# Side-chain changes in a minibinder for an Mth938-like protein

The target is a bacterial Mth938-like domain-containing protein.

Target sequence: MKAKPPETPPGPVEAYDFGHITIHRRTYTSDVLVFPDGQVQSNWWRLEGHRLGLEDLADLLSRRPETIVVGTGSAGCMQLDPELPRRLAEMNVKIIAEPTAVAVATFNREFRTGRTGAAFHLTC

Starting binder: GFRRIVRKVRRVLRSDASLEELLRVHHELVEEMKYYHPRRGSPRAAEAFAILVDLEDKLQRAGHRKQRQQ

Computed backbone of the complex, before any changes:
């Protein structure tokens, strides 16, 4: 039996658990991008699977977000390039990287207050 | 069971598995792992997460390559 999932604050993400995320009544089983207008891109591919570089965020950045929330996996296995936060700051983009269960809650809150996109890694 | 999934994952890791095959095996592994919470320590959980990381690295490279080829 699965433990009851943590409460998710109101926002585009309705539910998350290991390997599954529900956004706008659709459940995705691959990594996803969520754009500032709320649209979802499934099958978010990265150059290196557990490493996040600037090029992996190109589609999000093309939408001119103020903030990008990154879910690094349920165990936080995905590592950001050390230079990534500074390079984004030079573009006036804030990055918040957290384990995905925490990141979905953060995204829902940030989405209400500005142009916020997300990149979610759903598994480890 | 668990040992069967591990053998299947290791087989696709050492072969020229297609993106479609990698996605199918990934789905099977993730479903098997639903009960292996990442923060719970056990030898089986540790093995599962190790092969999941390897499988996902291969899957991501395959997907990234296919996307670039458009």
């Amino acid at each position: 039996m699965k433990a009851k999932p943590p409460e998710t604050p109101p926002g585009p993400v309705e539910a998350y658990d290991f390997g599954h995320i529900t956004i706008h009544r659709r459940t995705y089983t691959s990594d996803v991008l969520v754009f500032p207008d709320g649209q979802v891109q499934s099958n978010w591919w990265r150059l290196e699977g557990h490493r996040l570089g600037l090029e992996d965020l190109a589609d999000l950045l093309s939408r001119r977000p103020e903030t990008i929330v990154v879910g690094t996996g349920s165990a936080g296995c995905m590592q950001l390039d050390p230079e990534l936060p500074r390079r984004l700051a030079e573009m006036n983009v804030k990055i918040i990287a957290e384990p995905t269960a925490v990141a979905v809650a953060t995204f829902n809150r940030e989405f209400r207050t500005g142009r916020t996109g997300a990149a979610f890694h759903l598994t480890c | 069971g668990f040992r069967r999934i591990v053998r299947k994952v290791r087989r696709v890791l050492r072969s020229d598995a297609s993106l479609e095959e990698l996605l199918r095996v990934h789905h099977e592994l993730v479903e098997e792992m639903k009960y292996y919470h990442p923060r719970r320590g056990s030898p089986r959980a540790a093995e599962a997460f190790a092969i999941l990381v390897d499988l996902e690295d291969k899957l991501q490279r395959a997907g990234h390559r296919k996307q670039r080829q458009q």

All structures here are computer models, and the binding effects estimated from them have not been tested experimentally.

## G to I at position 63

Binder G63, in helix 3, only grazes target W45. There is reason to expect that isoleucine here makes binding stronger, and this variant becomes the current lead.

I63 packs against W45, likely giving the indole ring a hydrophobic partner that glycine cannot supply. Binder L23 and H26 also settle against W45 as L19 leaves it, while binder E31 loses its hydrogen bond to target H20.

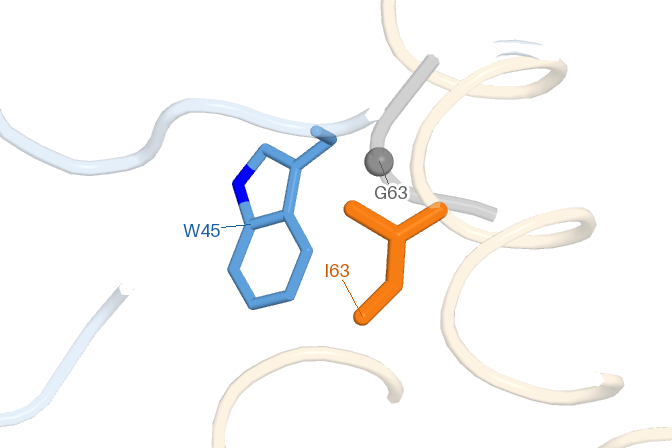
G to I at position 63 beside target W45, with the old side chain gray, the new one orange and target residues blue. The close-ups each come from a single predicted structure, whose polar contacts are dashed; the text follows the consensus of the predictions, so the two can differ.

## K to R at position 34, V to S at position 53

Binder K34, in helix 2, lies against target F18 and H20 and hydrogen-bonds to H20. V53, in helix 3, rests on target C124. The changes presumably make the binder far inferior to the current lead.

R34 adds a salt bridge to target D17, but S53 hardly reaches the target, and binder D57 and R61 lose hydrogen bonds to its backbone. Lost hydrophobic packing may outweigh the new charge pair, though the changes cannot be separated.

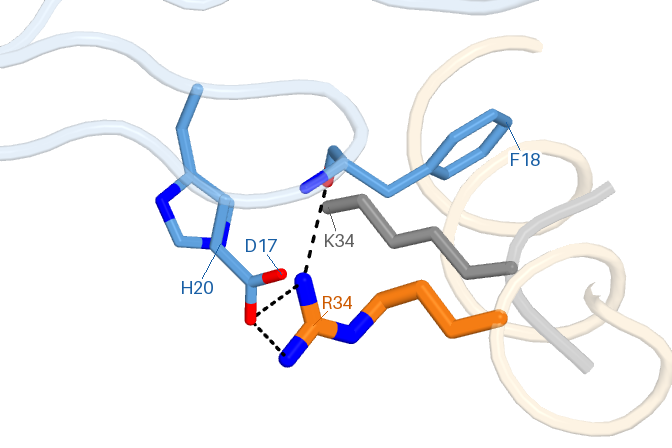
K to R at position 34, with target D17, F18 and H20.

## L to W at position 23

Binder L23, in helix 2, packs against target W45. Relative to the current lead, the tryptophan variant probably binds much worse.

The binder shifts, leaving W23 just brushing target S30 and N43, and binder H26 also comes off W45. The fused rings may be too bulky for this spot.

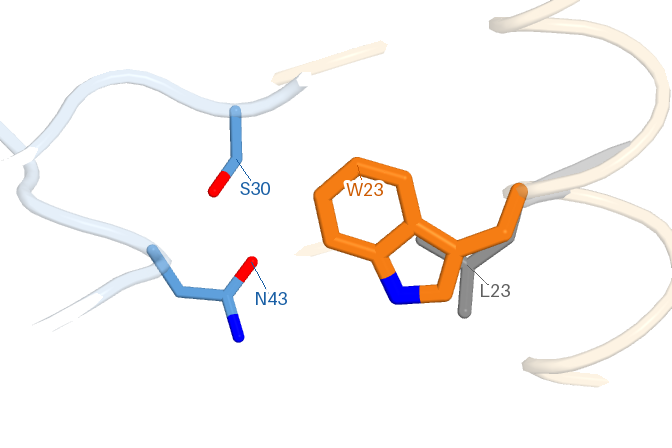
L to W at position 23 near target S30 and N43, with the old binder overlaid on the new pose.

## V to E at position 53, Q to N at position 60

In helix 3, binder V53 touches target C124 and Q60 lies against target W45. For this variant, binding probably deteriorates sharply.

Both contacts persist and N60 adds a hydrogen bond to target R46, but binder K34 lets go of target H20. A carboxylate in valine's nonpolar spot is a plausible cost, although this pair alone cannot establish that.

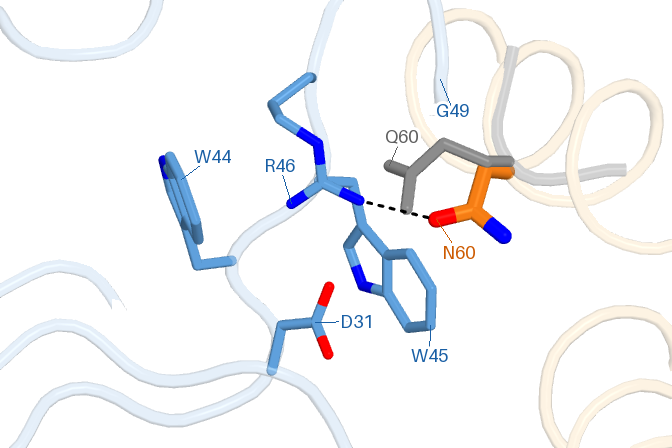
Q to N at position 60, with target D31, W44, W45, R46 and G49.

## D to Y at position 57, H to T at position 64

Binder D57 hydrogen-bonds to the backbone of target H50, and H64, further along helix 3, spans target W45, R46 and L47. There is reason to expect much weaker binding with these changes.

Y57 packs on target G49 and H50 without the hydrogen bond. T64 bonds to the R46 backbone but misses W45, and binder R61 leaves target E48. Either change could loosen the hold on this target loop.

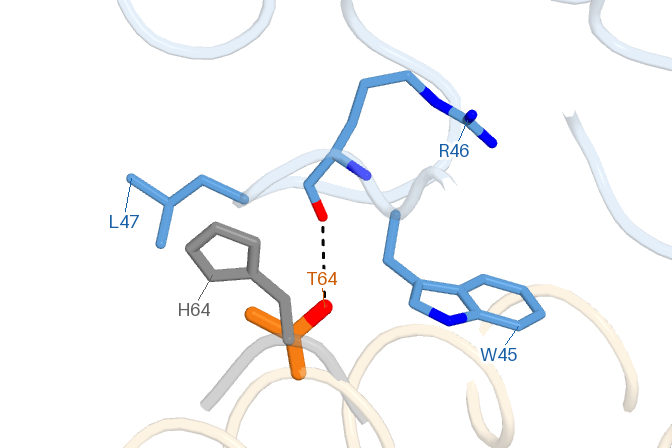
H to T at position 64, with target W45, R46 and L47.

## R to E at position 40, R to K at position 61

Binder R40, in a loop, skims target A75. R61, in helix 3, packs on target E48 and hydrogen-bonds to its backbone. This pair presumably leaves the binder inferior to the current lead.

E40 finds no steady partner, and K61 keeps the packing without the hydrogen bond. Arginine's guanidinium may reach that backbone better than lysine's amine, but the charge reversal at 40 could also contribute.

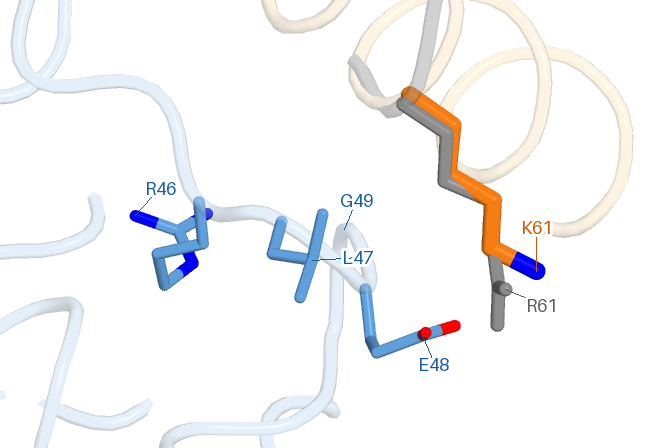
R to K at position 61, with target R46, L47, E48 and G49.

## H to R at position 64

Binder H64 sits against target W45, R46 and L47. Compared with the current lead, the arginine variant probably binds far worse.

R64 still touches W45 and R46 but loses L47. A long, flexible chain may fit less well than a compact ring, and it brings positive charge close to target R46.

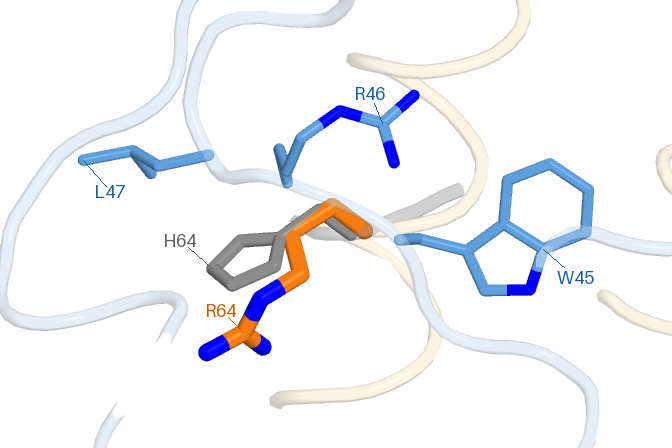
H to R at position 64, with target W45, R46 and L47.

## H to F at position 37, Q to T at position 60

Binder H37, in helix 2, packs on target F18 and hydrogen-bonds to target S74, while Q60 rests on target W45. With both changes, binding probably improves, and this variant becomes the current lead.

F37 gives up the hydrogen bond and packs across target F18, S74 and A75. T60 touches target G49 as well as W45, and binder E56 gains a hydrogen bond to target H50. Closer nonpolar packing is a reasonable explanation, but neither change can be credited alone.

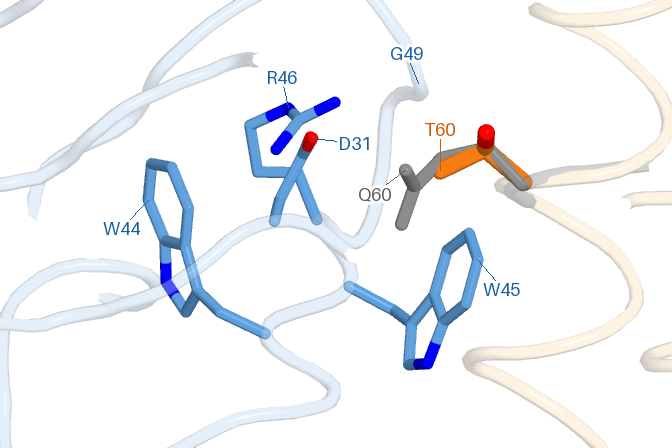
Q to T at position 60, with target D31, W44, W45, R46 and G49.

## V to E at position 53

Binder V53 now nestles against target C77 and C124. There is reason to expect that glutamate here makes binding much weaker.

E53 keeps C124 but loses C77, and binder E56 loses its bond to target H50. Charge seems poorly suited to this cysteine patch, so this change may also account for the earlier result with N60.

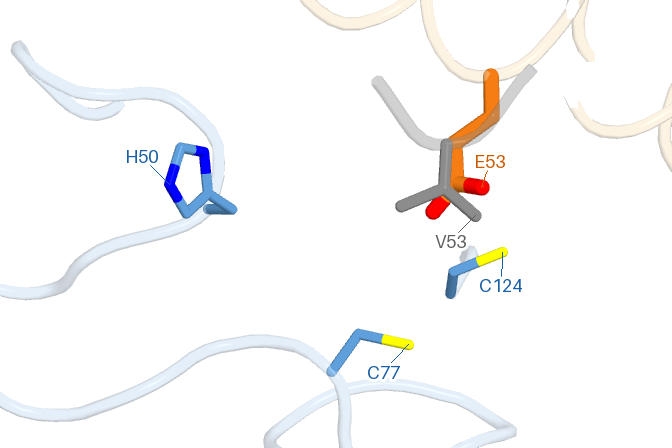
V to E at position 53, with target H50, C77 and C124.

## L to F at position 23

Binder L23 still leans on target W45. Phenylalanine presumably puts the binder on par with the current lead, which stays in place.

F23 packs on W45 too. A single ring apparently fits where tryptophan does not, without offering more than leucine.

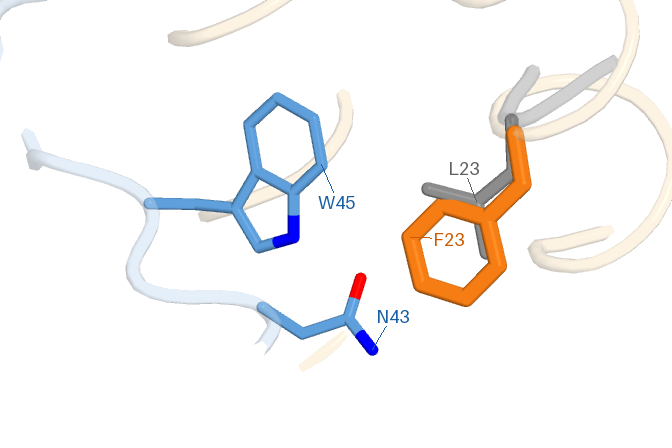
L to F at position 23, with target N43 and W45.

## E to Q at position 56, R to K at position 61

In helix 3, binder E56 hydrogen-bonds to target H50 and T123. R61 now forms a salt bridge with target E48 alongside its backbone bond. Relative to the current lead, this variant probably binds much worse.

Q56 holds T123 but not H50, and K61 keeps the salt bridge but not the backbone bond. These similar-looking residues each drop a hydrogen bond, and either loss could matter.

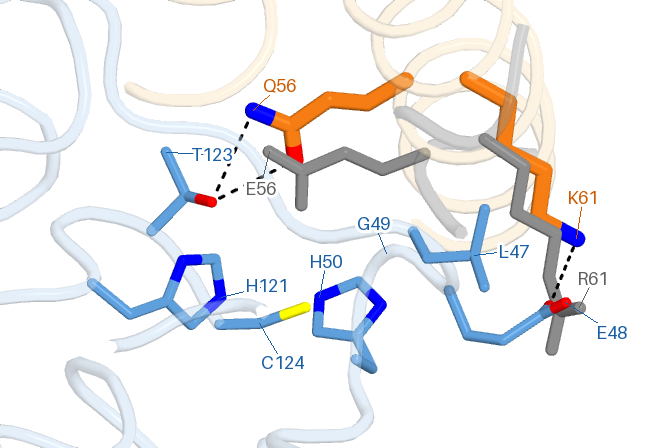
R to K at position 61 and E to Q at position 56, with target L47, E48, G49, H50, H121, T123 and C124.

## H to W at position 64

Binder H64 covers target W45, R46 and L47. For the tryptophan variant, binding probably deteriorates greatly.

W64 touches the same residues, so the contacts do not explain the drop. Histidine's size or polarity may matter.

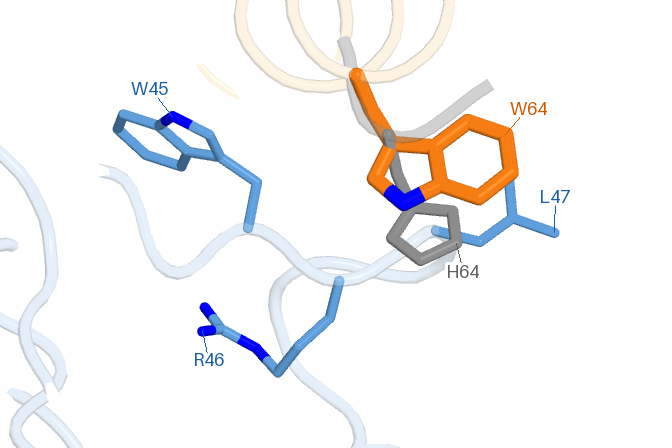
H to W at position 64, with target W45, R46 and L47.

## E to N at position 56

Binder E56 links target H50 and T123. There is reason to expect far weaker binding with asparagine.

N56 makes neither hydrogen bond and only grazes T123, while binder L23, M33 and V53 lose packing. A shorter, neutral side chain seems unable to bridge the gap.

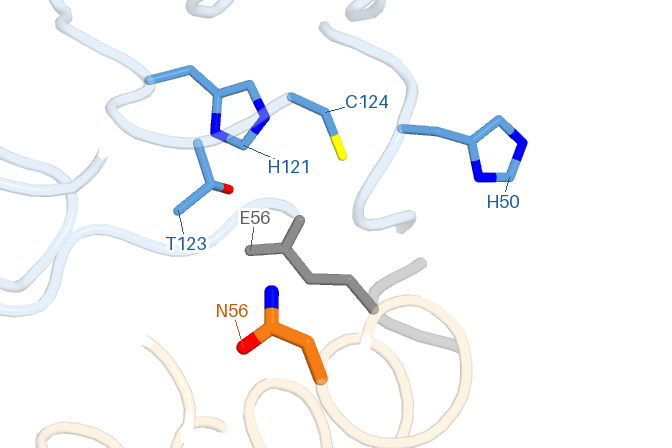
E to N at position 56, with target H50, H121, T123 and C124.

## R to E at position 61, I to W at position 63

Binder R61 pairs with target E48, and I63 packs on target W45. These changes presumably make the binder far inferior to the current lead.

The model yields no reliable bound arrangement, so new contacts cannot be read. Repulsion between E61 and target E48, or crowding by W63, could be responsible.

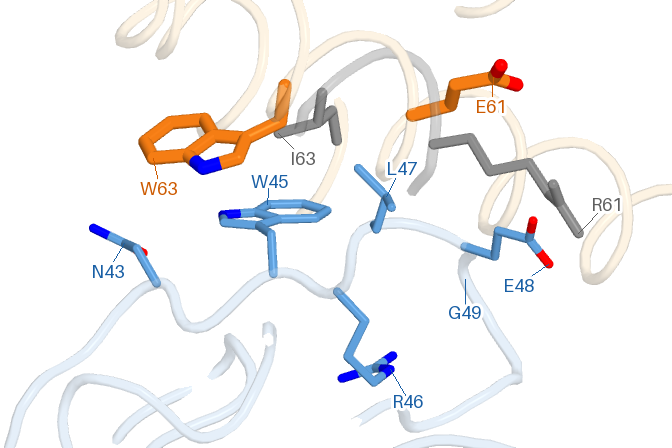
R to E at position 61 and I to W at position 63, with target N43, W45, R46, L47, E48 and G49.

## L to Y at position 23, T to V at position 60

Binder L23 touches target W45, and T60 touches target W45 and G49. This variant probably binds about the same as the current lead, and neither change is kept.

Y23 packs on W45 and reaches target N43, while V60 reproduces threonine's contacts. Unless the effects cancel, the branched shape at 60 seems to matter more than the hydroxyl.

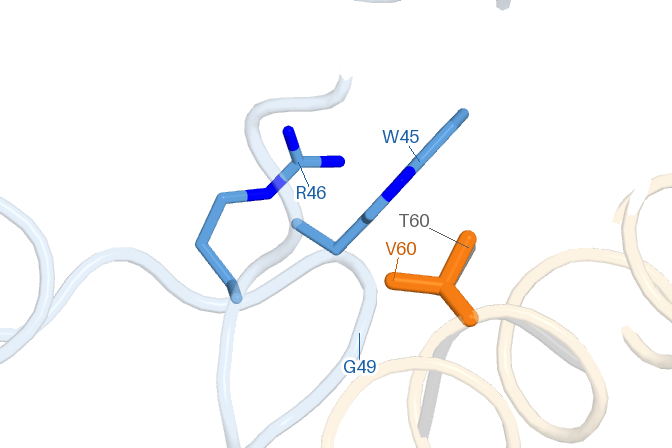
T to V at position 60, with target W45, R46 and G49.

## E to D at position 56

Binder E56 hydrogen-bonds to both target H50 and T123. For the aspartate variant, binding probably deteriorates.

D56 keeps the bond to H50 but loses T123. The predicted loss is milder than with asparagine, suggesting that charge helps but glutamate's length is needed to reach both partners.

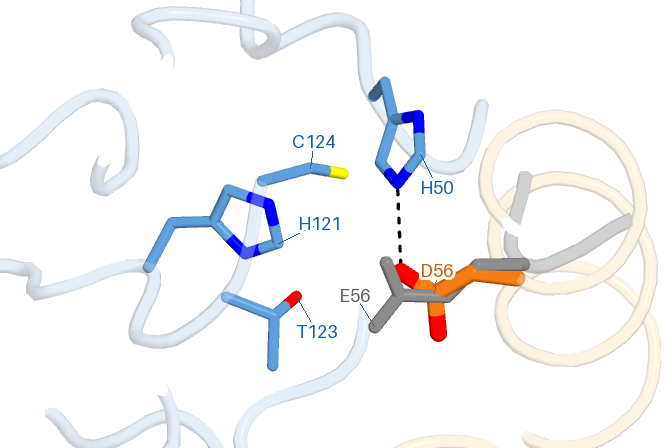
E to D at position 56, with target H50, H121, T123 and C124.

## The best design and what the predictions favor

The best design combines G to I at position 63, H to F at position 37 and Q to T at position 60. Its interface is modeled with confidence, and it is predicted to bind far better than the starting binder.

Final binder: GFRRIVRKVRRVLRSDASLEELLRVHHELVEEMKYYFPRRGSPRAAEAFAILVDLEDKLTRAIHRKQRQQ

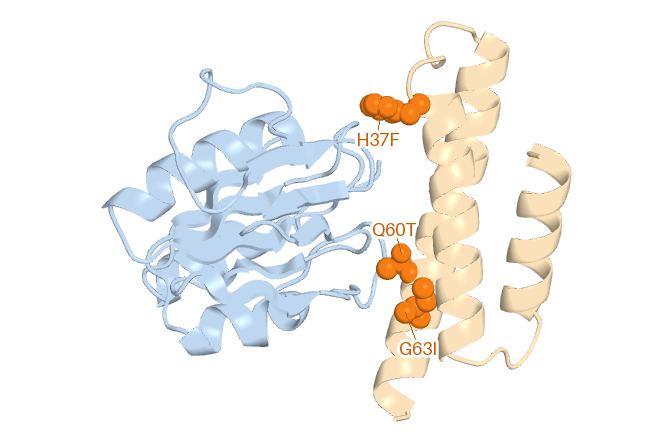
The final complex, with the target pale blue, the binder pale orange and the changed side chains as orange spheres.

The predictions favor moderately sized, largely nonpolar side chains around target W45: isoleucine at binder position 63, threonine or perhaps valine at 60, and leucine or a single aromatic ring at 23. They also favor valine at 53 against target C77 and C124, and phenylalanine at 37 against target F18, though the latter is only tested together with T60.

On the polar side, they favor keeping binder E56 between target H50 and T123, and H64 against target W45, R46 and L47. D57 at the target H50 backbone, R61 at target E48 and K34 at target H20 also look worth keeping, on the weaker evidence of paired changes. The models argue against tryptophan at 23 or 64, arginine at 64, negative charge at 53, and shortening or neutralizing E56.